Changing a minibinder against Immunity protein 8 from Moraxella cuniculi

The surface that this binder covered on Immunity protein 8 from Moraxella cuniculi consisted mostly of strands and their neighbouring loops. The strands displayed tyrosines and aliphatic side chains, and aspartates and glutamates were scattered across the site.

Target sequence: MQAILKEIYAADADIVLTKYQPEDPDFFDLDLCLLIGASDKEGADIFYLTICTPKWFDEQNFKAPVRGYLLVDCFNLDQIKTKIQHCIEQASGNSWHEIANQINQFALWEFDNYQ

Starting minibinder, 84 residues: MTEEEERRARRLIRVVLIRALRLLARGDLSPSEAFEEAKDAIVDELGDPEERKLFNEVAYAKSDRFIRSLERMFELRRRLRREQ

Backbone model:
Amino acid sequence: MQAILKEIYAADADIVLTKYQPEDPDFFDLDLCLLIGASDKEGADIFYLTICTPKWFDEQNFKAPVRGYLLVDCFNLDQIKTKIQHCIEQASGNSWHEIANQINQFALWEFDNYQ
Amino acid sequence: MTEEEERRARRLIRVVLIRALRLLARGDLSPSEAFEEAKDAIVDELGDPEERKLFNEVAYAKSDRFIRSLERMFELRRRLRREQ
């Protein structure tokens, strides 16, 4: 069973990813909703992931460990999709629940803390 | 509002969206109900009146677009999970 990215959207409904251009290519963040499911089955679960540049991340001055961020050098939708797919492909297991729990380590799963 | 204040408010909106997604996973609420419940919970957790005010301003200004995003995601999820 392998996880695949089936759909990707900006969490802000006014943003169309294929047209998105950050005002500063070196300083931005963008919240994403990811639909990820098994390659051989219908369906997907929702995962939340923020992409951002290193400069933006540093500016936040986080005081505690964080997860759910993916650092990128610039906004390139195809490269972002490829990087996400490579990350989720590393998850393995005998059930979707096992795979989704591994993805939850870096992207926030809708069913985290639900079960 | 300063850039720093706006960034802090956006981080709180991120928390609201994540909490709303998890409320929707229970199946009891509509996207708008889940967003409002998550928003109210975060407001109740904020102790600083200045943070409450800032958060409410950003959440109010952005609520429609985020509720529409939740609606789209759950509609697409329903299509993808459909048996027939």

The binder met the target with helix 1, helix 3 and the loop after helix 3. All structures and binding outcomes described here were predicted by computation, and none was measured. Each variant was made from the running best, initially the starting design, and compared with it. Changes always refer to binder residues, and target residues are labelled as such.

1. R26Q, in helix 1, left predicted binding about the same. The arginine had only grazed target Y114, and the glutamine found no lasting partner, so there was apparently little to lose. The starting design remained the running best.

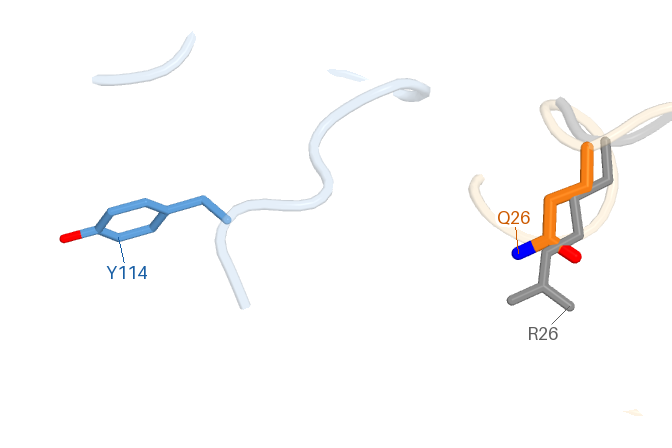
R26Q beside target Y114, with the old side chain in gray, the new one in orange and the target in blue. The close-ups each come from a single predicted structure, whose polar contacts are dashed; the discussion ignores those that don't recur across predictions.

2. R7H, in helix 1, was inferior by the score. The arginine had formed a salt bridge with target E59, which a shorter, mostly neutral histidine would struggle to replace. The variant could not be placed reliably, so this inference rested on the old contact alone.

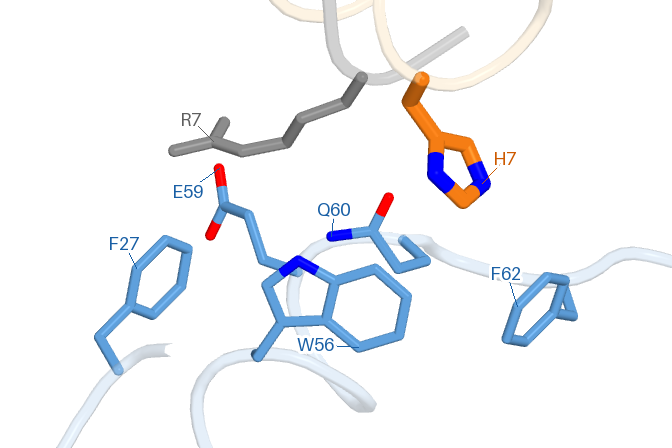
R7H with target W56, E59, Q60 and F62.

3. R10Y brought a predicted loss. One turn further along helix 1, this arginine had paired with target D29. The tyrosine's placement was uncertain, but removing a positive charge opposite an aspartate was a plausible cause.

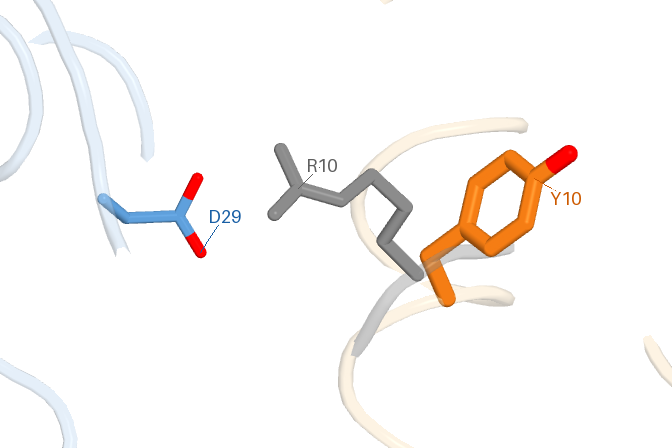
R10Y with target D29.

4. S69Y+R77K+R81T was predicted to bind more weakly. In helix 3, S69 had hydrogen-bonded to the backbone of target A11, while R77 had rested on target I46 and paired with target E110. Binder loop residue R81 had formed a salt bridge with target D45. No trustworthy arrangement emerged for the variant, and the loss could not be assigned to one change.

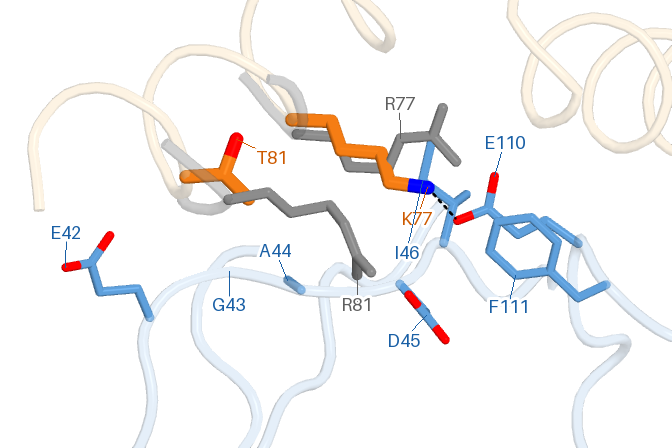
R77K and R81T with target A44, D45, I46 and E110.

5. R26W+F66I was superior by the score and became the running best. In helix 1, the tryptophan lay against target F111, where the arginine had offered almost no contact. In helix 3, the isoleucine gave up the phenylalanine's packing against target A11 and D12. The new aromatic contact was an attractive explanation, although neither change was tested alone.

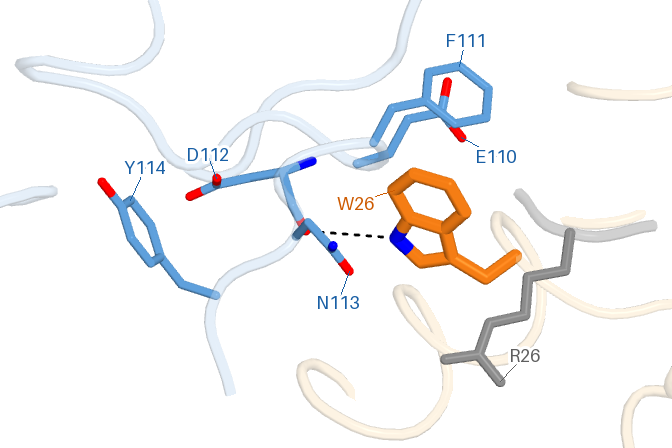
R26W with target E110 through Y114.

6. A25S+R81K+Q84R came out about level with the running best and was not kept. The serine in helix 1 hydrogen-bonded to target E110 but lacked the alanine's contact with target F111. In the binder's loop, K81 lost a hydrogen bond to the backbone of target A44, and R84 made no stable contact. These effects may have been small or may have cancelled.

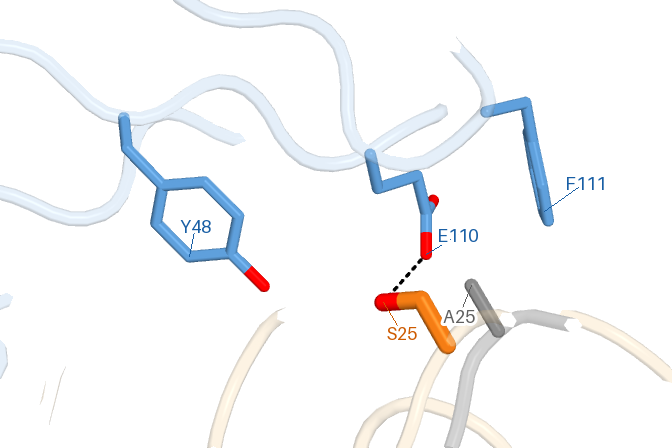
A25S with target Y48, E110 and F111.

7. L76R, in helix 3, gave a predicted gain and was carried forward. Like the leucine, the arginine packed against target Y9, and it added a salt bridge with target E7. Arginine probably suited the site because its long side chain can lie along a ring while delivering a charge to a nearby carboxylate.

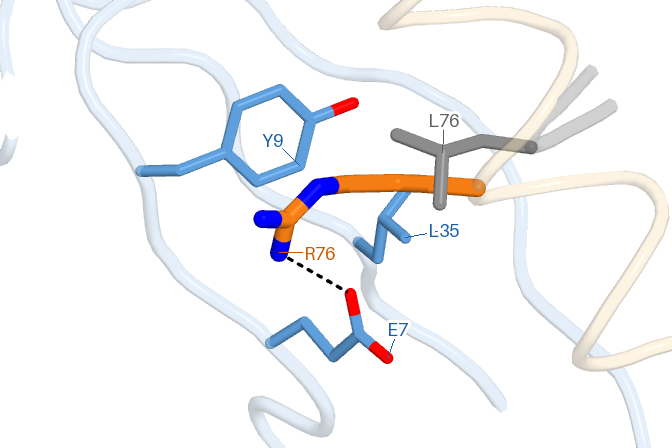
L76R with target E7, Y9 and L35.

8. With R10Q+W26Q, predicted binding weakened. Neither glutamine held on to the target, so helix 1 lost both its salt bridge with target D29 and its tryptophan contact with target F111. Either loss could have been responsible, and both fitted the earlier variants at these positions.

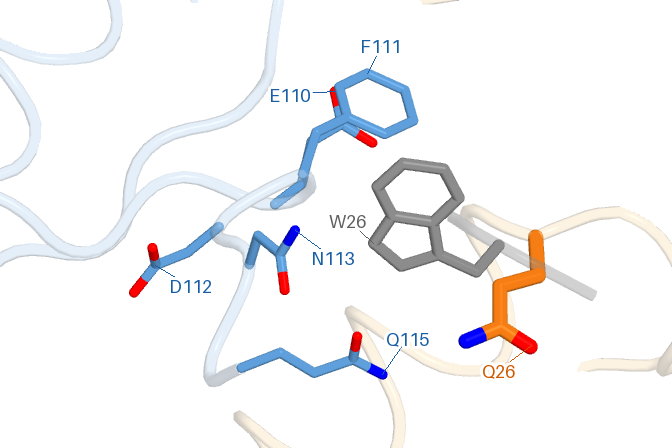
W26Q with target E110, F111, D112 and N113.

9. Q84H made no appreciable difference to the score and was set aside. The glutamine at the binder's end had touched target E42 and hydrogen-bonded to its backbone, whereas the histidine had no regular partner. Chain ends are often mobile, which may explain why that contact counted for little.

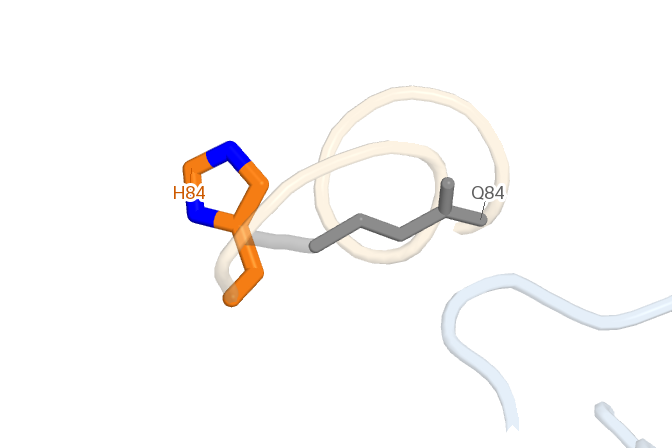
Q84H, with the old binder laid onto the new pose and no target residue near enough to draw.

10. L80Y was predicted to bind more tightly and became the running best. In the loop after helix 3, the tyrosine preserved the leucine's packing against target L35 and G43 and extended it to target K6 and A44. It also hydrogen-bonded to target E7 and the backbone of target K6. A larger ring with a polar tip seemed well matched to this partly nonpolar, partly charged patch.

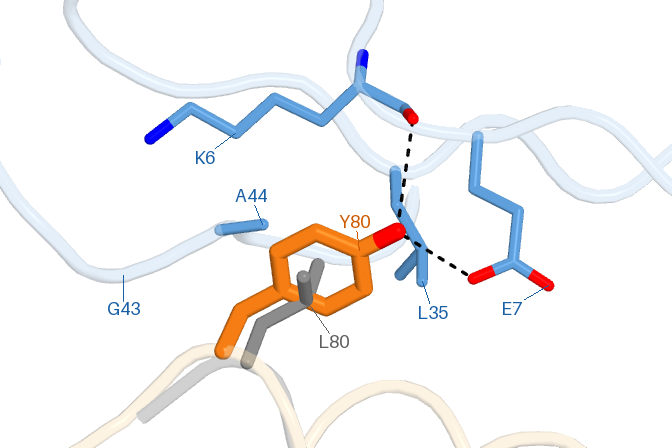
L80Y with target K6, E7, L35, G43 and A44.

11. R76W produced a large predicted loss. The tryptophan packed against target Y9, C33 and L35 but gave up the salt bridge with target E7. Nearby in helix 3, binder F74 and R77 both lost contact with target I46. The bulky ring may have disturbed its neighbours as well as removing a useful charge, a reminder that more packing at one position can cost packing elsewhere.

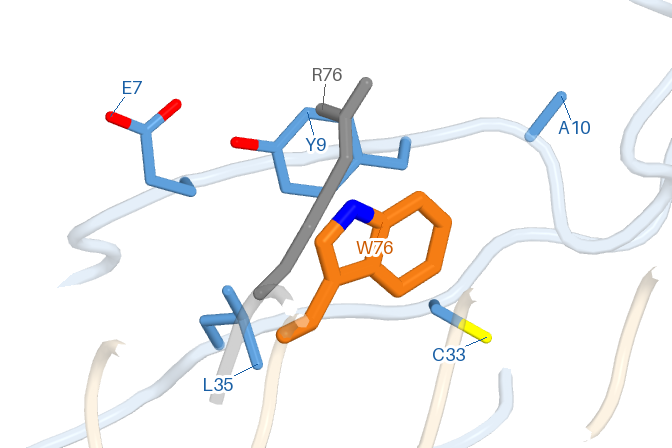
R76W with target E7, Y9, C33 and L35.

12. R77S, in helix 3, proved inferior by the score. The arginine had stretched across target L35, A44 and I46 and formed a salt bridge with target E110, while the serine reached only target I46. Binder R81 picked up a salt bridge with target E110, apparently without making up the difference.

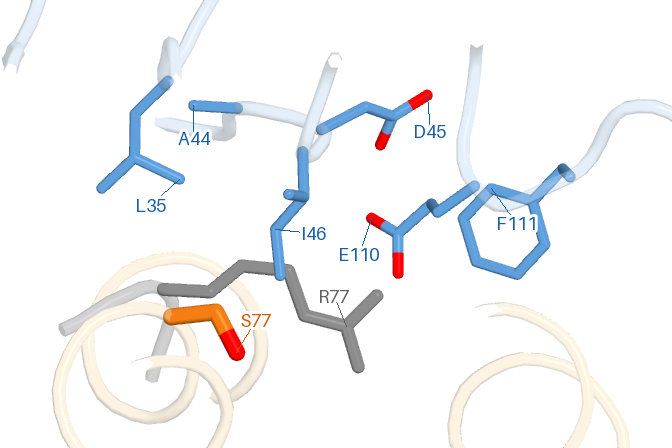
R77S with target L35, A44, I46 and E110.

13. R77I was predicted to bind far more weakly. Again only the contact with target I46 survived at this position, suggesting that a nonpolar side chain could not replace the arginine's reach and charge. Salt bridges from binder R14 to target D29 and from binder R22 to target D112 also vanished, perhaps contributing to the larger loss.

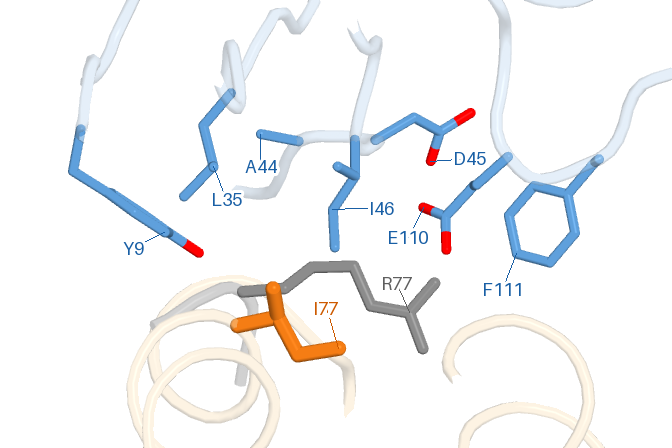
R77I with target Y9, L35, I46 and E110.

14. L23F, in helix 1, led to a predicted loss. Neither side chain made sustained contact with the target, so direct contacts did not explain the result. Elsewhere, binder R7 stopped packing against target E59 and binder R11 lost its hydrogen bond to the backbone of target Q60, possibly through a shift of the helix.

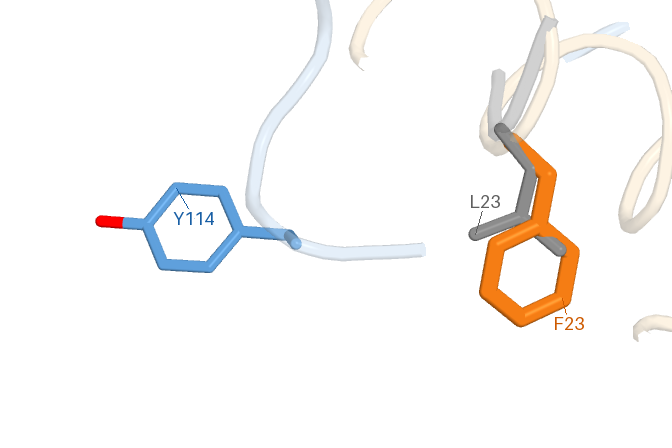
L23F with target Y114.

15. A25M was far inferior by the score. The alanine had nestled against target E110 and F111, and the methionine retained only the latter. Binder R7, R11 and L17 also lost contacts, as though the longer side chain had unsettled the fit of helix 1.

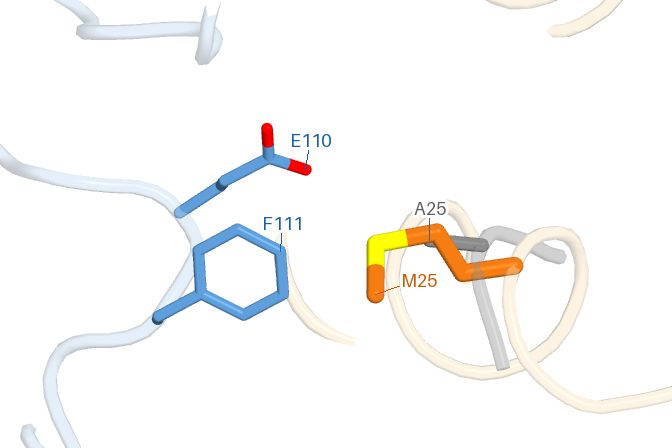
A25M with target E110 and F111, the old binder laid onto the new pose.

16. L17K+R72Q+E83L yielded a predicted gain, and all three changes were kept. In helix 1, the lysine still packed against target Y48 and added a salt bridge with target D31, plus hydrogen bonds to target Y48 and the backbone of target A11. In helix 3, Q72 retained only the contact with target Y9, while binder loop residue L83 merely brushed target E42. The lysine looked the likeliest contributor, but no variant isolated it.

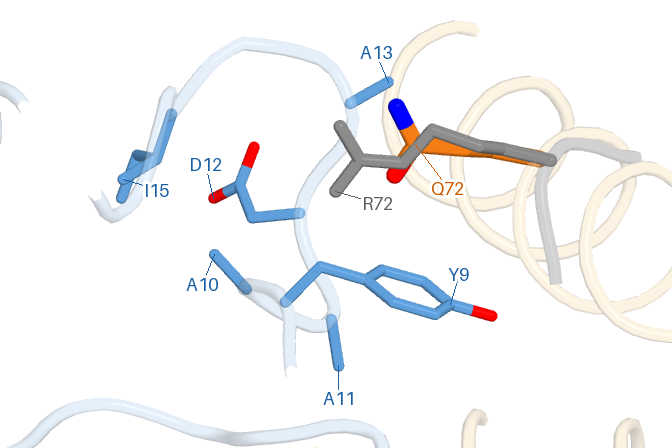
R72Q with target Y9, A10, D12 and A13.

17. For W26Q+R81P+Q84H, the prediction was weaker binding. The glutamine abandoned the tryptophan's packing against target F111 and N113. In the binder's loop, P81 made a backbone hydrogen bond with target A44, and H84 settled against target W109 and F111. These contacts did not rescue the variant, in which binder K17 also lost its hydrogen bonds. The result again suggested a role for binder W26 without isolating it.

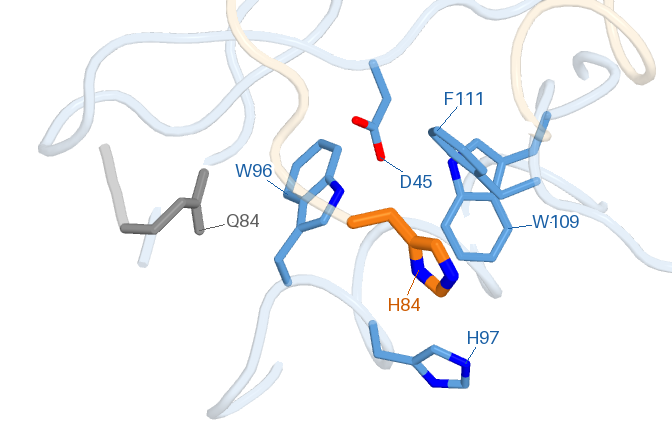
Q84H with target D45, W109 and F111, the old binder laid onto the new pose.

18. A25D resulted in a predicted loss. The aspartate kept none of the alanine's packing against target E110 and F111. A carboxylate would probably be repelled by that glutamate, and it would be a poor partner for the face of an aromatic ring.

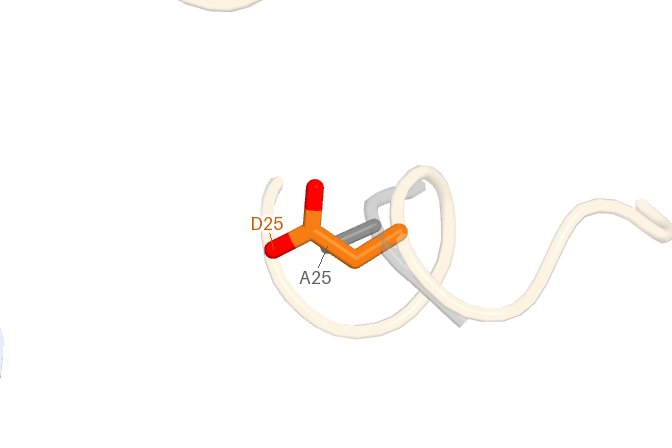
A25D, with the old binder laid onto the new pose and no target residue close enough to show.

19. E3D+A25G+L83T was inferior by the score. In helix 1, D3 no longer held a negative charge near target E59, and G25 scarcely reached target E110 and F111. Binder loop residue T83 gained packing and a hydrogen bond with target W96. Glycine lacks alanine's methyl group and tends to destabilize helices, which may have outweighed the apparent benefits, though the changes were not separated.

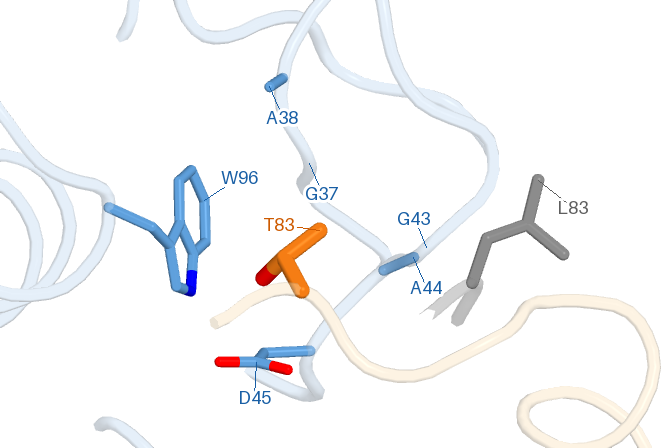
L83T with target G43 and W96, the old binder laid onto the new pose.

The best design overall was variant 16, which carried L17K+R26W+F66I+R72Q+L76R+L80Y+E83L. It was far superior to the starting design by the score, and its interface was predicted with confidence.

Final sequence: MTEEEERRARRLIRVVKIRALRLLAWGDLSPSEAFEEAKDAIVDELGDPEERKLFNEVAYAKSDRIIRSLEQMFERRRRYRRLQ

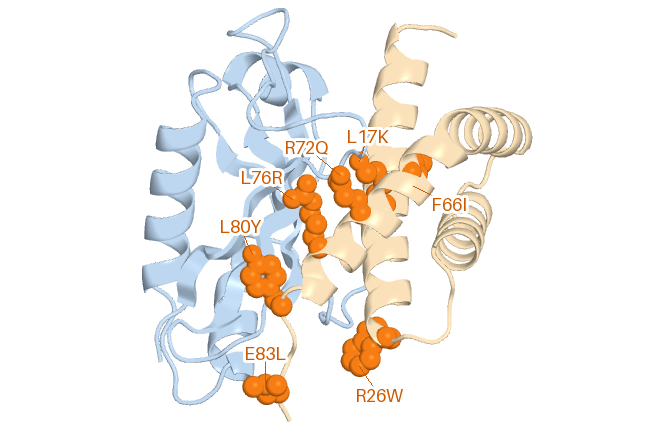
The final complex, with the target in pale blue, the binder in pale orange and side chains that differ from the start as orange spheres.

Against this target, the predictions favored long, positively charged side chains facing the acidic residues. In helix 1, binder R7 and R10 paired with target E59 and D29, and replacing either alone was a predicted loss. In helix 3, arginines supplied both charge and packing: binder R76 met target E7 and Y9, and binder R77 met target E110 and I46. Binder K17 followed the same pattern with target D31 and Y48, although it arrived with other changes. Binder R14, R22, R65 and R68 made further salt bridges, and binder I18, L21, M73 and F74 covered the patch around target I46 and Y48, but these positions were never varied.

The predictions also favored tyrosine at binder position 80, where it could both pack and hydrogen-bond, and, less certainly, tryptophan at position 26 against target F111. Binder position 25 was best kept small and uncharged, with alanine retained and serine tolerated in combination. The changes to avoid were methionine, aspartate and possibly glycine at 25, tryptophan at 76, serine or isoleucine at 77, and phenylalanine at 23, even though that last position made no lasting contact with the target.